Editing an antibody Fv against a Pseudomonas carrier domain

The target is a small carrier domain-containing protein from Pseudomonas, and the sequence used may be just one domain of it.

Target sequence: MSNEILDLIAEAKEVEEGSVKLGDKLDWDSIAVVTFMAFLSERDISVSADRLNKCETVDDVVTLVAAKSA

Starting Fv: VH: QVQLQQSGPGLVKPSQTLSLTCGISGDSSDTTVLAWNWLRQSPSRGLEWLGRTDKFKNLKNDYAVSMKSRITINPDTSRNQFSLQLNSVTPEDTAVYYCAREGLPEEDNESGPFDVWGRGTLVTVSS VL: QSVLTQPPSASGTPGQRVTISCSGSSSNTRGRVVNWYQQVPGKPPKLLIYYAKRRASGVSDRFSGSKSGTSASLAISGLQSEDEADYYCEAYNGKLKSWVFGGGTKLTVL

Computed backbone of the complex, before any changes:
């Protein structure tokens, strides 16, 4: 679960697979946010852009996605 | 109910600068806009994305790699519009140019990439 | 370069179901998000489908989208003469950092 989410964040940010880790600062732009939302939508997971935009670390995103997929 | 209204000259000479403006009217809540975009369409090249000015997160511009050296997109929030400048044009830049809204994808019926388009402006580059 | 490939043309008779395909590279994970546009001659493109299967506001449920692997399809059921138009698929390509469009499919209603 979290490894899959880390890979989706990396894919959305256009960075190397495996380079996104728990504890990292998220530091992503609006294209990455929307791309990540689209990846989640393909998995029938819906999160708001406002909630994603408030995330500062990779951990914040993992927590947010876990809450929506429970 | 957002509407986009384009203006600018339809004929430009080679080596000059193509300049277009897109006016935004209607209910334009900023919370529903991800970015303002320019695109173009020609018979030989089809639909091409040129660039965007990000309104949602960090107000930066993104440009197609092929256009980066010649393109500038400028927002003008005081006039509720944004512009395109394309330098050093050639006949291959002849196309119908579109401005478009990139909507925020949170609501099924109101959002999505390029969900509102201007009517298009034919720009011919000819000596 | 990632290229979205569409058949150049498609046709059907009124009432039929028609599908239009859009293919990306099988190794390109960036081609997983596909949008569809309709363009009537003389008009700008109109968003039909985003994120492969979600309909845009005001779009008839006769239009549906689907995706399998690196391929996506637009389906039009109950074909009508007003559906005669060009149809384009589009996706974000992260390696090119660009939105990329297919070459378009001209749909003729016989």
């Amino acid at each position: 679960m979290s490894n899959e989410i880390l890979d989706l964040i990396a894919e959305a940010k256009e960075v190397e697979e495996g380079s996104v880790k728990l504890g990292d600062k998220l530091d992503w732009d609006s294209i990455a946010v929307v791309t990540f939302m689209a990846f989640l939508s393909e998995r029938d997971i819906s999160v708001s852009a406002d909630r994603l935009n408030k995330c500062e670390t990779v951990d914040d995103v993992v927590t947010l996605v876990a809450a929506k997929s429970a | 109910q957002v509407q986009l209204q384009q203006s600018g000259p339809g004929l430009v000479k080679p080596s000059q600068t193509l300049s277009l403006t897109c006016g935004i009217s209607g209910d334009s809540s900023d919370t529903t806009v991800l970015a303002w975009n320019w695109l173009r369409q020609s018979p030989s090249r089809g639909l091409e994305w040129l660039g965007r000015t990000d309104k949602f997160k960090n107000l930066k511009n993104d440009y197609a790699v092929s256009m980066k050296s010649r393109i500038t997109i400028n927002p003008d929030t005081s006039r509720n519009q944004f512009s395109l400048q394309l330098n050093s044009v050639t006949p291959e830049d002849t196309a119908v140019y579109y401005c478009a809204r990139e909507g925020l994808p949170e609501e099924d019926n109101e959002s999505g990439p390029f969900d509102v388009w201007g009517r298009g402006t034919l720009v011919t580059v000819s000596s | 370069q990632s290229v979205l490939t569409q058949p150049p043309s498609a046709s059907g008779t009124p009432g039929q179901r028609v599908t239009i395909s859009c293919s990306g590279s099988s190794s390109n994970t960036r081609g997983r998000v596909v949008n569809w546009y309709q363009q009537v001659p003389g008009k700008p493109p109109k968003l039909l489908i985003y994120y492969a299967k979600r309909r845009a506001s005001g779009v008839s449920d006769r239009f549906s989208g689907s995706k399998s692997g690196t391929s996506a399809s637009l389906a039009i059921s109950g074909l009508q003469s007003e559906d005669e138009a060009d149809y384009y698929c589009e996706a974000y390509n992260g390696k090119l950092k660009s939105w990329v469009f297919g070459g378009g499919t001209k749909l003729t209603v016989l």

The site is largely helical. It centers on the target's stretch from S30 to E42, where hydrophobic side chains lie among polar ones, and it is bordered by the acidic E11, E14, D29 and D44. Numbering is sequential along each chain, and binder residues are labeled heavy-chain or light-chain. None of these binders has been made or assayed; all structures and binding effects are computed. Each trial edits the best design so far, called the incumbent, and is compared with it.

1. The edit is light-chain R54→S, in CDR-L2, where the arginine hydrogen-bonds to target S41. The predicted affinity is severely compromised, and the starting design remains the incumbent. The variant cannot be placed reliably on the target, so its contacts are unknown. Serine may be too short to reach S41, and it also removes a positive charge from an acidic neighborhood.

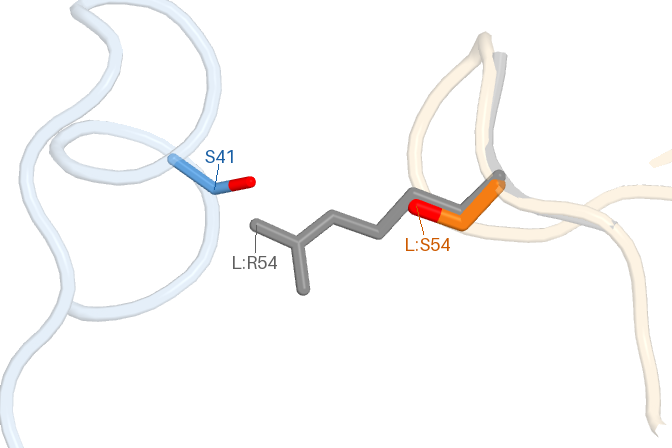
Light-chain R54→S beside target S41, with the old side chain gray, the new one orange and target residues blue. In every panel, a dashed line is a polar contact in that particular model; only those that persist from model to model count as bonds in the text.

2. Light-chain V33→I enlarges a CDR-L1 side chain that rests against target A38. For this variant, we would expect binding about on par with the incumbent's, and the edit is not kept. The isoleucine contacts target T35 instead. One small packing contact seems to have been traded for another of similar worth.

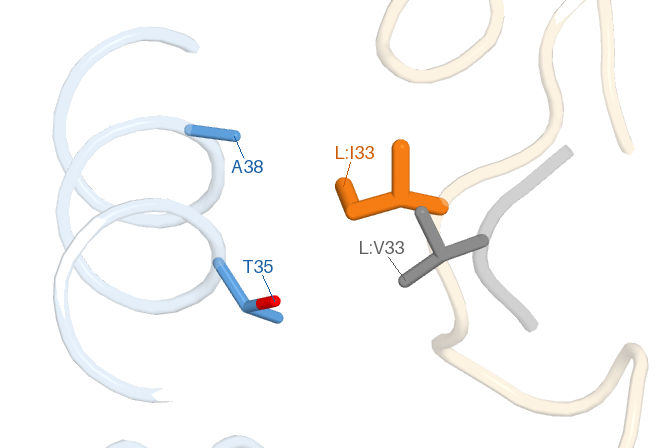
Light-chain V33→I with target T35 and A38.

3. Light-chain R32→W replaces a CDR-L1 arginine that forms salt bridges with target E11 and E42 but also lies close to target R43. The edit is predicted to strengthen binding, and the variant becomes the incumbent. The tryptophan makes no persistent contact, while light-chain T29 gains a hydrogen bond to target E14. Relief of the repulsion from R43, or a resettling of the loop, may outweigh the lost salt bridges.

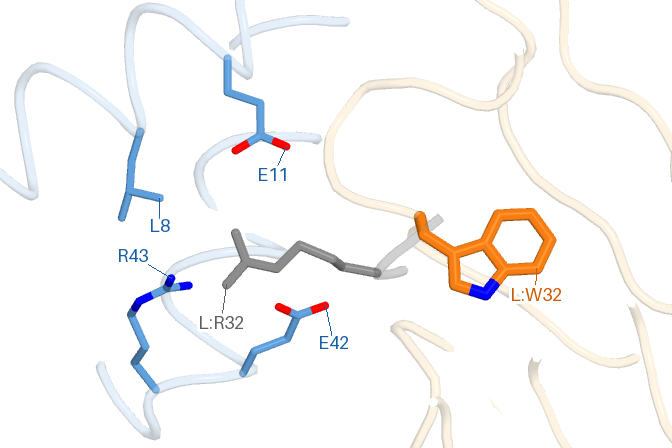
Light-chain R32→W with target L8, E11, E42 and R43.

4. Light-chain R30→H alters another CDR-L1 arginine, which lies against target E14, I31 and T35 and forms a salt bridge with E14. The modeling suggests that the edit greatly loosens binding, so it is discarded. No dependable arrangement of the complex emerges. Histidine is shorter and mostly uncharged at neutral pH, and it probably cannot reproduce arginine's combination of reach and charge.

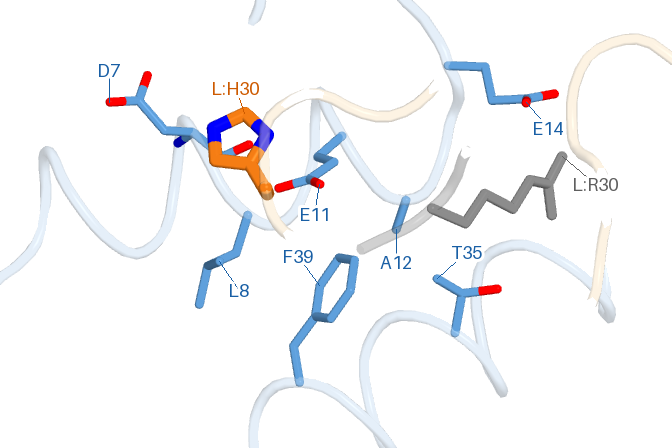
Light-chain R30→H with nearby target residues, including E11, E14 and T35.

5. Heavy-chain D54→L changes a CDR-H2 aspartate that hydrogen-bonds to target S30. Predicted affinity falls sharply, and the incumbent stands. The binding geometry becomes uncertain. Leucine is close to aspartate in size and shape but cannot accept a hydrogen bond, which suggests that the serine hydroxyl needs a polar partner here.

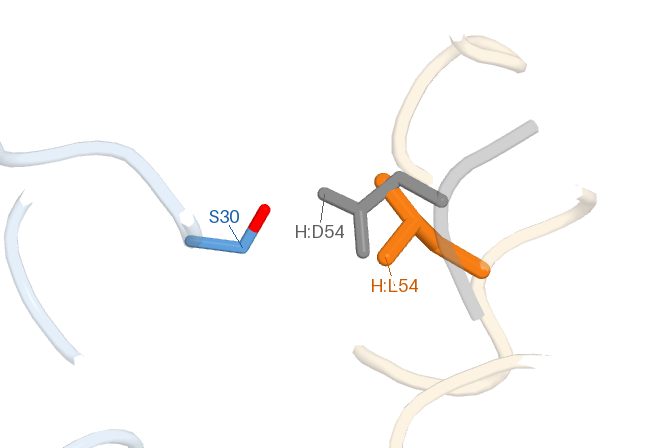
Heavy-chain D54→L beside target S30.

6. Light-chain R30→T puts a small, branched residue in place of the arginine that touches target E14, I31 and T35. We would expect this variant to bind far more weakly than the incumbent, and it is dropped. As with histidine, no trustworthy complex is obtained. Both replacements give up length and positive charge, so these trials cannot tell which property matters more.

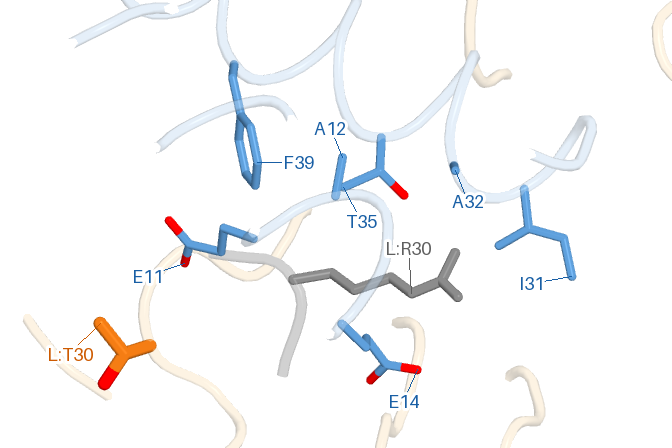
Light-chain R30→T with nearby target residues, including E14, I31 and T35.

7. Light-chain Y92→I replaces a CDR-L3 tyrosine that, in the incumbent, only grazes target E14. The edit strengthens predicted binding and joins light-chain R32→W in a new incumbent. The isoleucine lightly touches target I31, V34 and T35. Heavy-chain L104 and light-chain Y51 now meet target M37, and light-chain K97 gains a salt bridge with target D29, although light-chain T29 and R30 lose their contacts with E14. The smaller side chain may let the Fv settle better on the helix, with the benefit coming mainly through other residues.

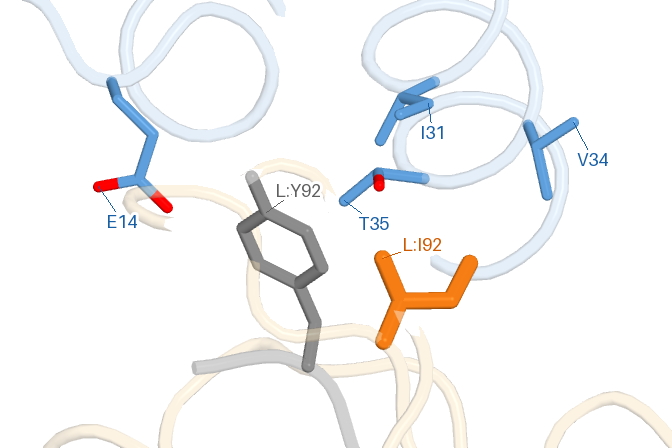
Light-chain Y92→I with target E14, I31, V34 and T35.

8. Heavy-chain F56→Q removes a CDR-H2 ring that lies against target S30, V33 and N53. The modeled complex suggests that the edit loosens binding, and it is not retained. The glutamine merely brushes N53. Light-chain R30 and G31 pick up contacts with target E11, and R30 also with the backbone of target V15, but these apparently do not repay the loss of a broad aromatic surface.

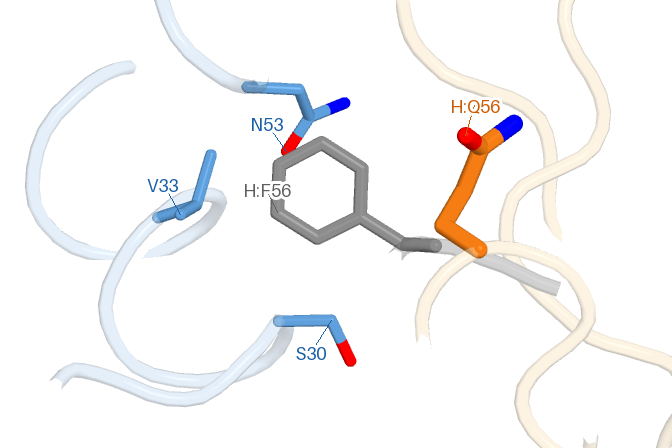
Heavy-chain F56→Q with target S30, V33 and N53.

9. This trial combines heavy-chain L104→F + light-chain G31→L + light-chain A52→P. The leucine, in CDR-H3, contacts target M37 and A49; the glycine, in CDR-L1, skims target E11, T35 and F39; and the alanine, in CDR-L2, skims target E42. The predicted affinity is compromised, and the set is rejected. The phenylalanine keeps M37 but not A49, the new leucine finds no stable partner, and the proline presses against E42. Some packing appears elsewhere, but light-chain Y51 leaves M37 and light-chain R54 loses its bond to the target S41 backbone. Added bulk or altered loop shape could be responsible, and no single edit can be blamed.

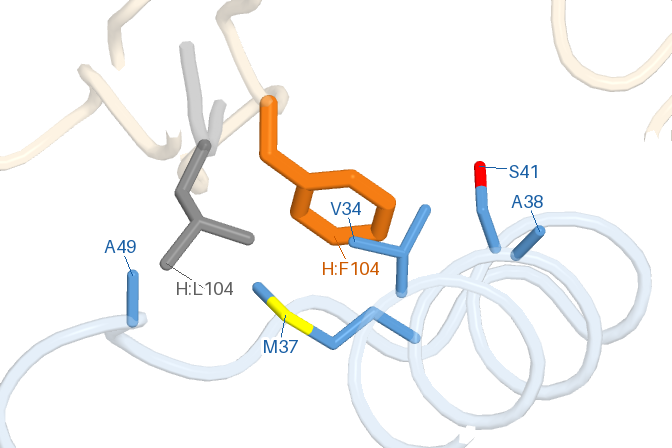
Heavy-chain L104→F with nearby target residues, including M37 and A49.

10. Light-chain K53→R changes a CDR-L2 lysine that lies along target E42, hydrogen-bonds to its backbone and forms a salt bridge with target D44. For this variant, we would expect binding much like the incumbent's, which stays in place. The arginine preserves the salt bridge and bonds to the backbones of both S41 and E42, with small gains and losses elsewhere. Either long, positive side chain appears to serve.

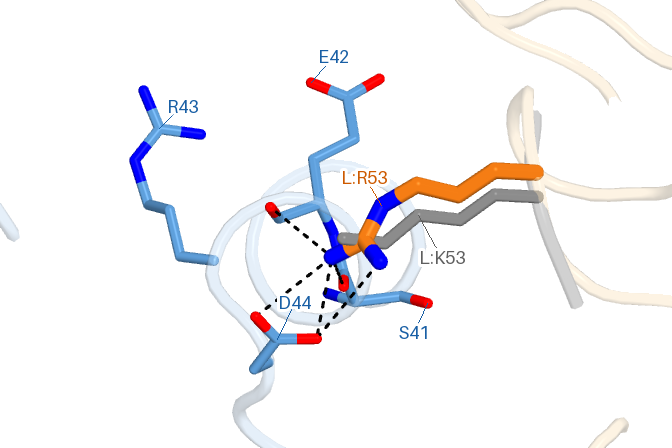
Light-chain K53→R with target S41, E42, R43 and D44.

11. The edits are heavy-chain T31→N + heavy-chain D54→F + light-chain I92→M. The threonine, in CDR-H1, has no lasting contact; the aspartate hydrogen-bonds to target S30; and the isoleucine lightly touches target I31, V34 and T35. Together they are predicted to weaken binding greatly, and none is kept. The position of the Fv is left unresolved. Loss of the S30 bond is a plausible cause, given trial 5, but the other edits may contribute.

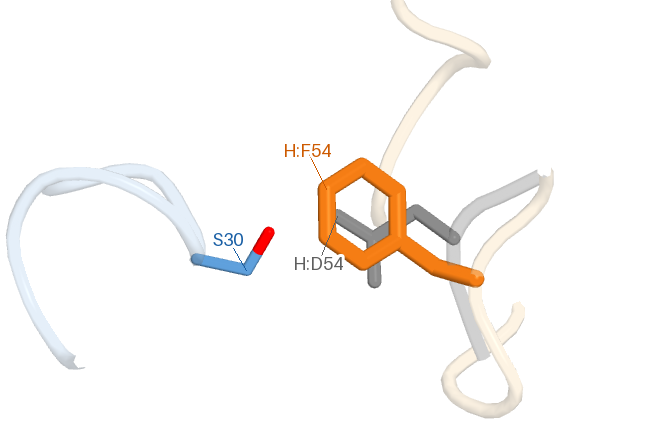
Heavy-chain D54→F beside target S30.

12. Heavy-chain P105→Q replaces a CDR-H3 proline in slight contact with target M37 and A49. The modeled complex points to looser binding, so the proline stays. The glutamine also reaches target S41 and S46, though all its contacts are faint. Heavy-chain F56 and K57 gain some packing, while heavy-chain E106 loses its packing against A49 and light-chain Y51 parts from M37. Proline may matter chiefly because it holds the loop in shape.

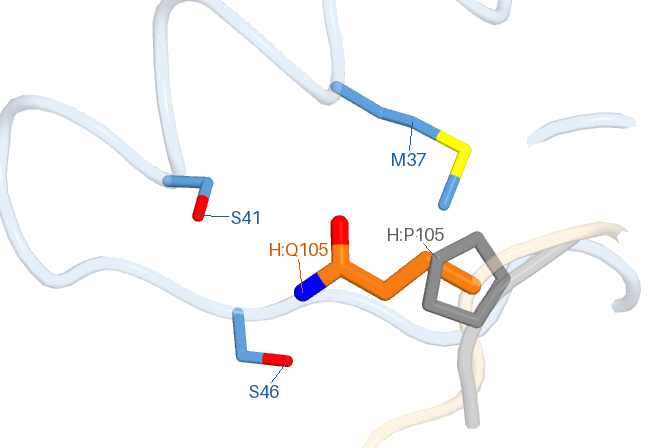
Heavy-chain P105→Q with target M37, S41 and S46.

13. This trial combines heavy-chain L59→Y + light-chain R54→T + light-chain K97→L. The leucine, in CDR-H2, rests against target D29. The arginine hydrogen-bonds to target S41 and pairs with target D44, and the lysine, in CDR-L3, pairs with D29 and touches target I31. The predicted affinity is heavily compromised, and the incumbent is unchanged. No credible placement is found. Removing positive partners from both aspartates is a likely cause, consistent with trial 1, though the edits cannot be separated.

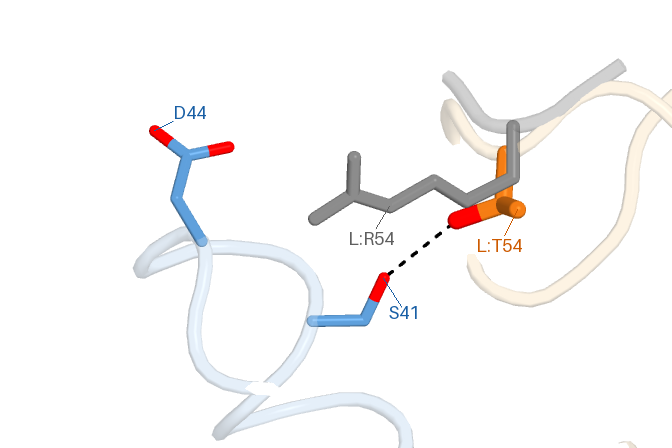
Light-chain R54→T with target S41 and D44.

14. Heavy-chain R52→Y changes a CDR-H2 arginine that hydrogen-bonds to target S30. We would expect far weaker binding than the incumbent's, and the edit is set aside. The tyrosine only grazes target D29 and S30, and the Fv shifts. Heavy-chain D54 and F56 lose hold of S30, and light-chain K53 loses its salt bridge with target D44, although contacts form with target V33 and E14. The arginine probably helps fix the orientation of the whole interface.

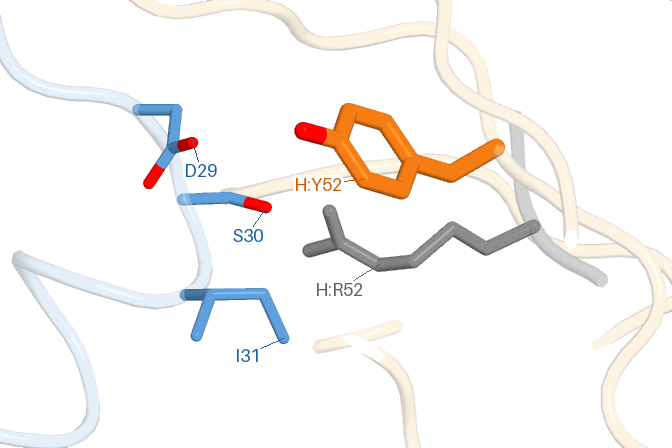
Heavy-chain R52→Y with target D29, S30 and I31.

15. The edits are heavy-chain L59→Q + heavy-chain E106→T + light-chain G94→R. The leucine rests against target D29. The glutamate, in CDR-H3, lies against target A49 and bonds to the backbones of A49 and D50, while the glycine, in CDR-L3, just reaches target E14. The combination is predicted to strengthen binding and becomes the incumbent. The glutamine has no consistent contact, and the threonine brushes target S48, A49 and D50. The arginine stretches across target I31 and T35 and forms a salt bridge with E14. Heavy-chain F56 gains target W28 and D29, while some contacts elsewhere are lost. The new arginine and the removal of a negative charge both suit an acidic target, but neither is tested alone.

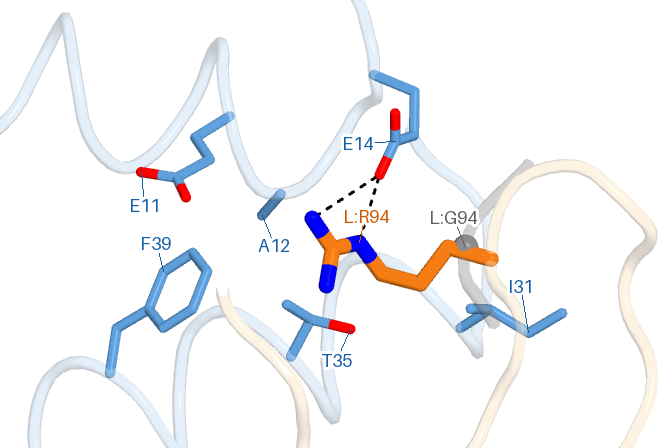
Light-chain G94→R with nearby target residues, including E14, I31 and T35.

The best design overall is that of trial 15, carrying light-chain R32→W + Y92→I + G94→R and heavy-chain L59→Q + E106→T. It is predicted to bind far better than the starting Fv, although confidence in its modeled interface is only moderate.

Final Fv: VH: QVQLQQSGPGLVKPSQTLSLTCGISGDSSDTTVLAWNWLRQSPSRGLEWLGRTDKFKNQKNDYAVSMKSRITINPDTSRNQFSLQLNSVTPEDTAVYYCAREGLPTEDNESGPFDVWGRGTLVTVSS VL: QSVLTQPPSASGTPGQRVTISCSGSSSNTRGWVVNWYQQVPGKPPKLLIYYAKRRASGVSDRFSGSKSGTSASLAISGLQSEDEADYYCEAINRKLKSWVFGGGTKLTVL

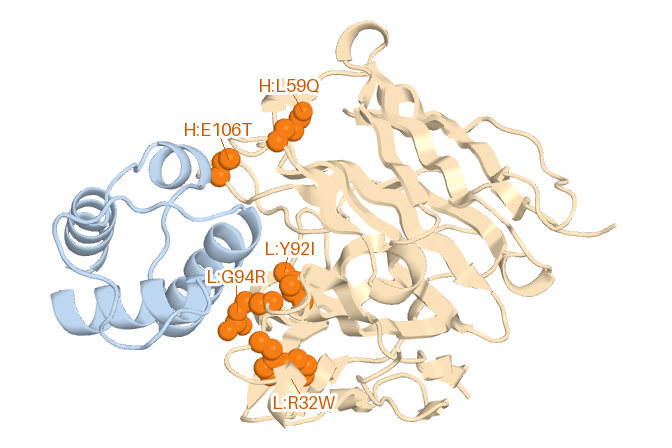
The final complex, with the target pale blue, the binder pale orange and side chains that differ from the start shown as orange spheres.

For this target, the predictions favor polar partners for S30, supplied by heavy-chain R52 and D54, with an aromatic ring beside them at heavy-chain 56. Along the target's I31, V34, M37 and A38, they favor moderate hydrophobic packing: isoleucine over tyrosine at light-chain 92, valine or isoleucine at light-chain 33, and proline at heavy-chain 105. Light-chain Y51 lies along this helix too, though it is never varied.

Around the acidic border, the predictions favor long, positive side chains. Light-chain R30 and R94 meet target E14, light-chain K97 meets target D29, and lysine or arginine at light-chain 53 meets target D44. Light-chain R54 also seems worth keeping, even though it has no clear contact in the final model. The changes to avoid are disrupting the hydrogen bonds to target S30, shortening the arginines at light-chain 30 and 54, and placing positive charge close to target R43.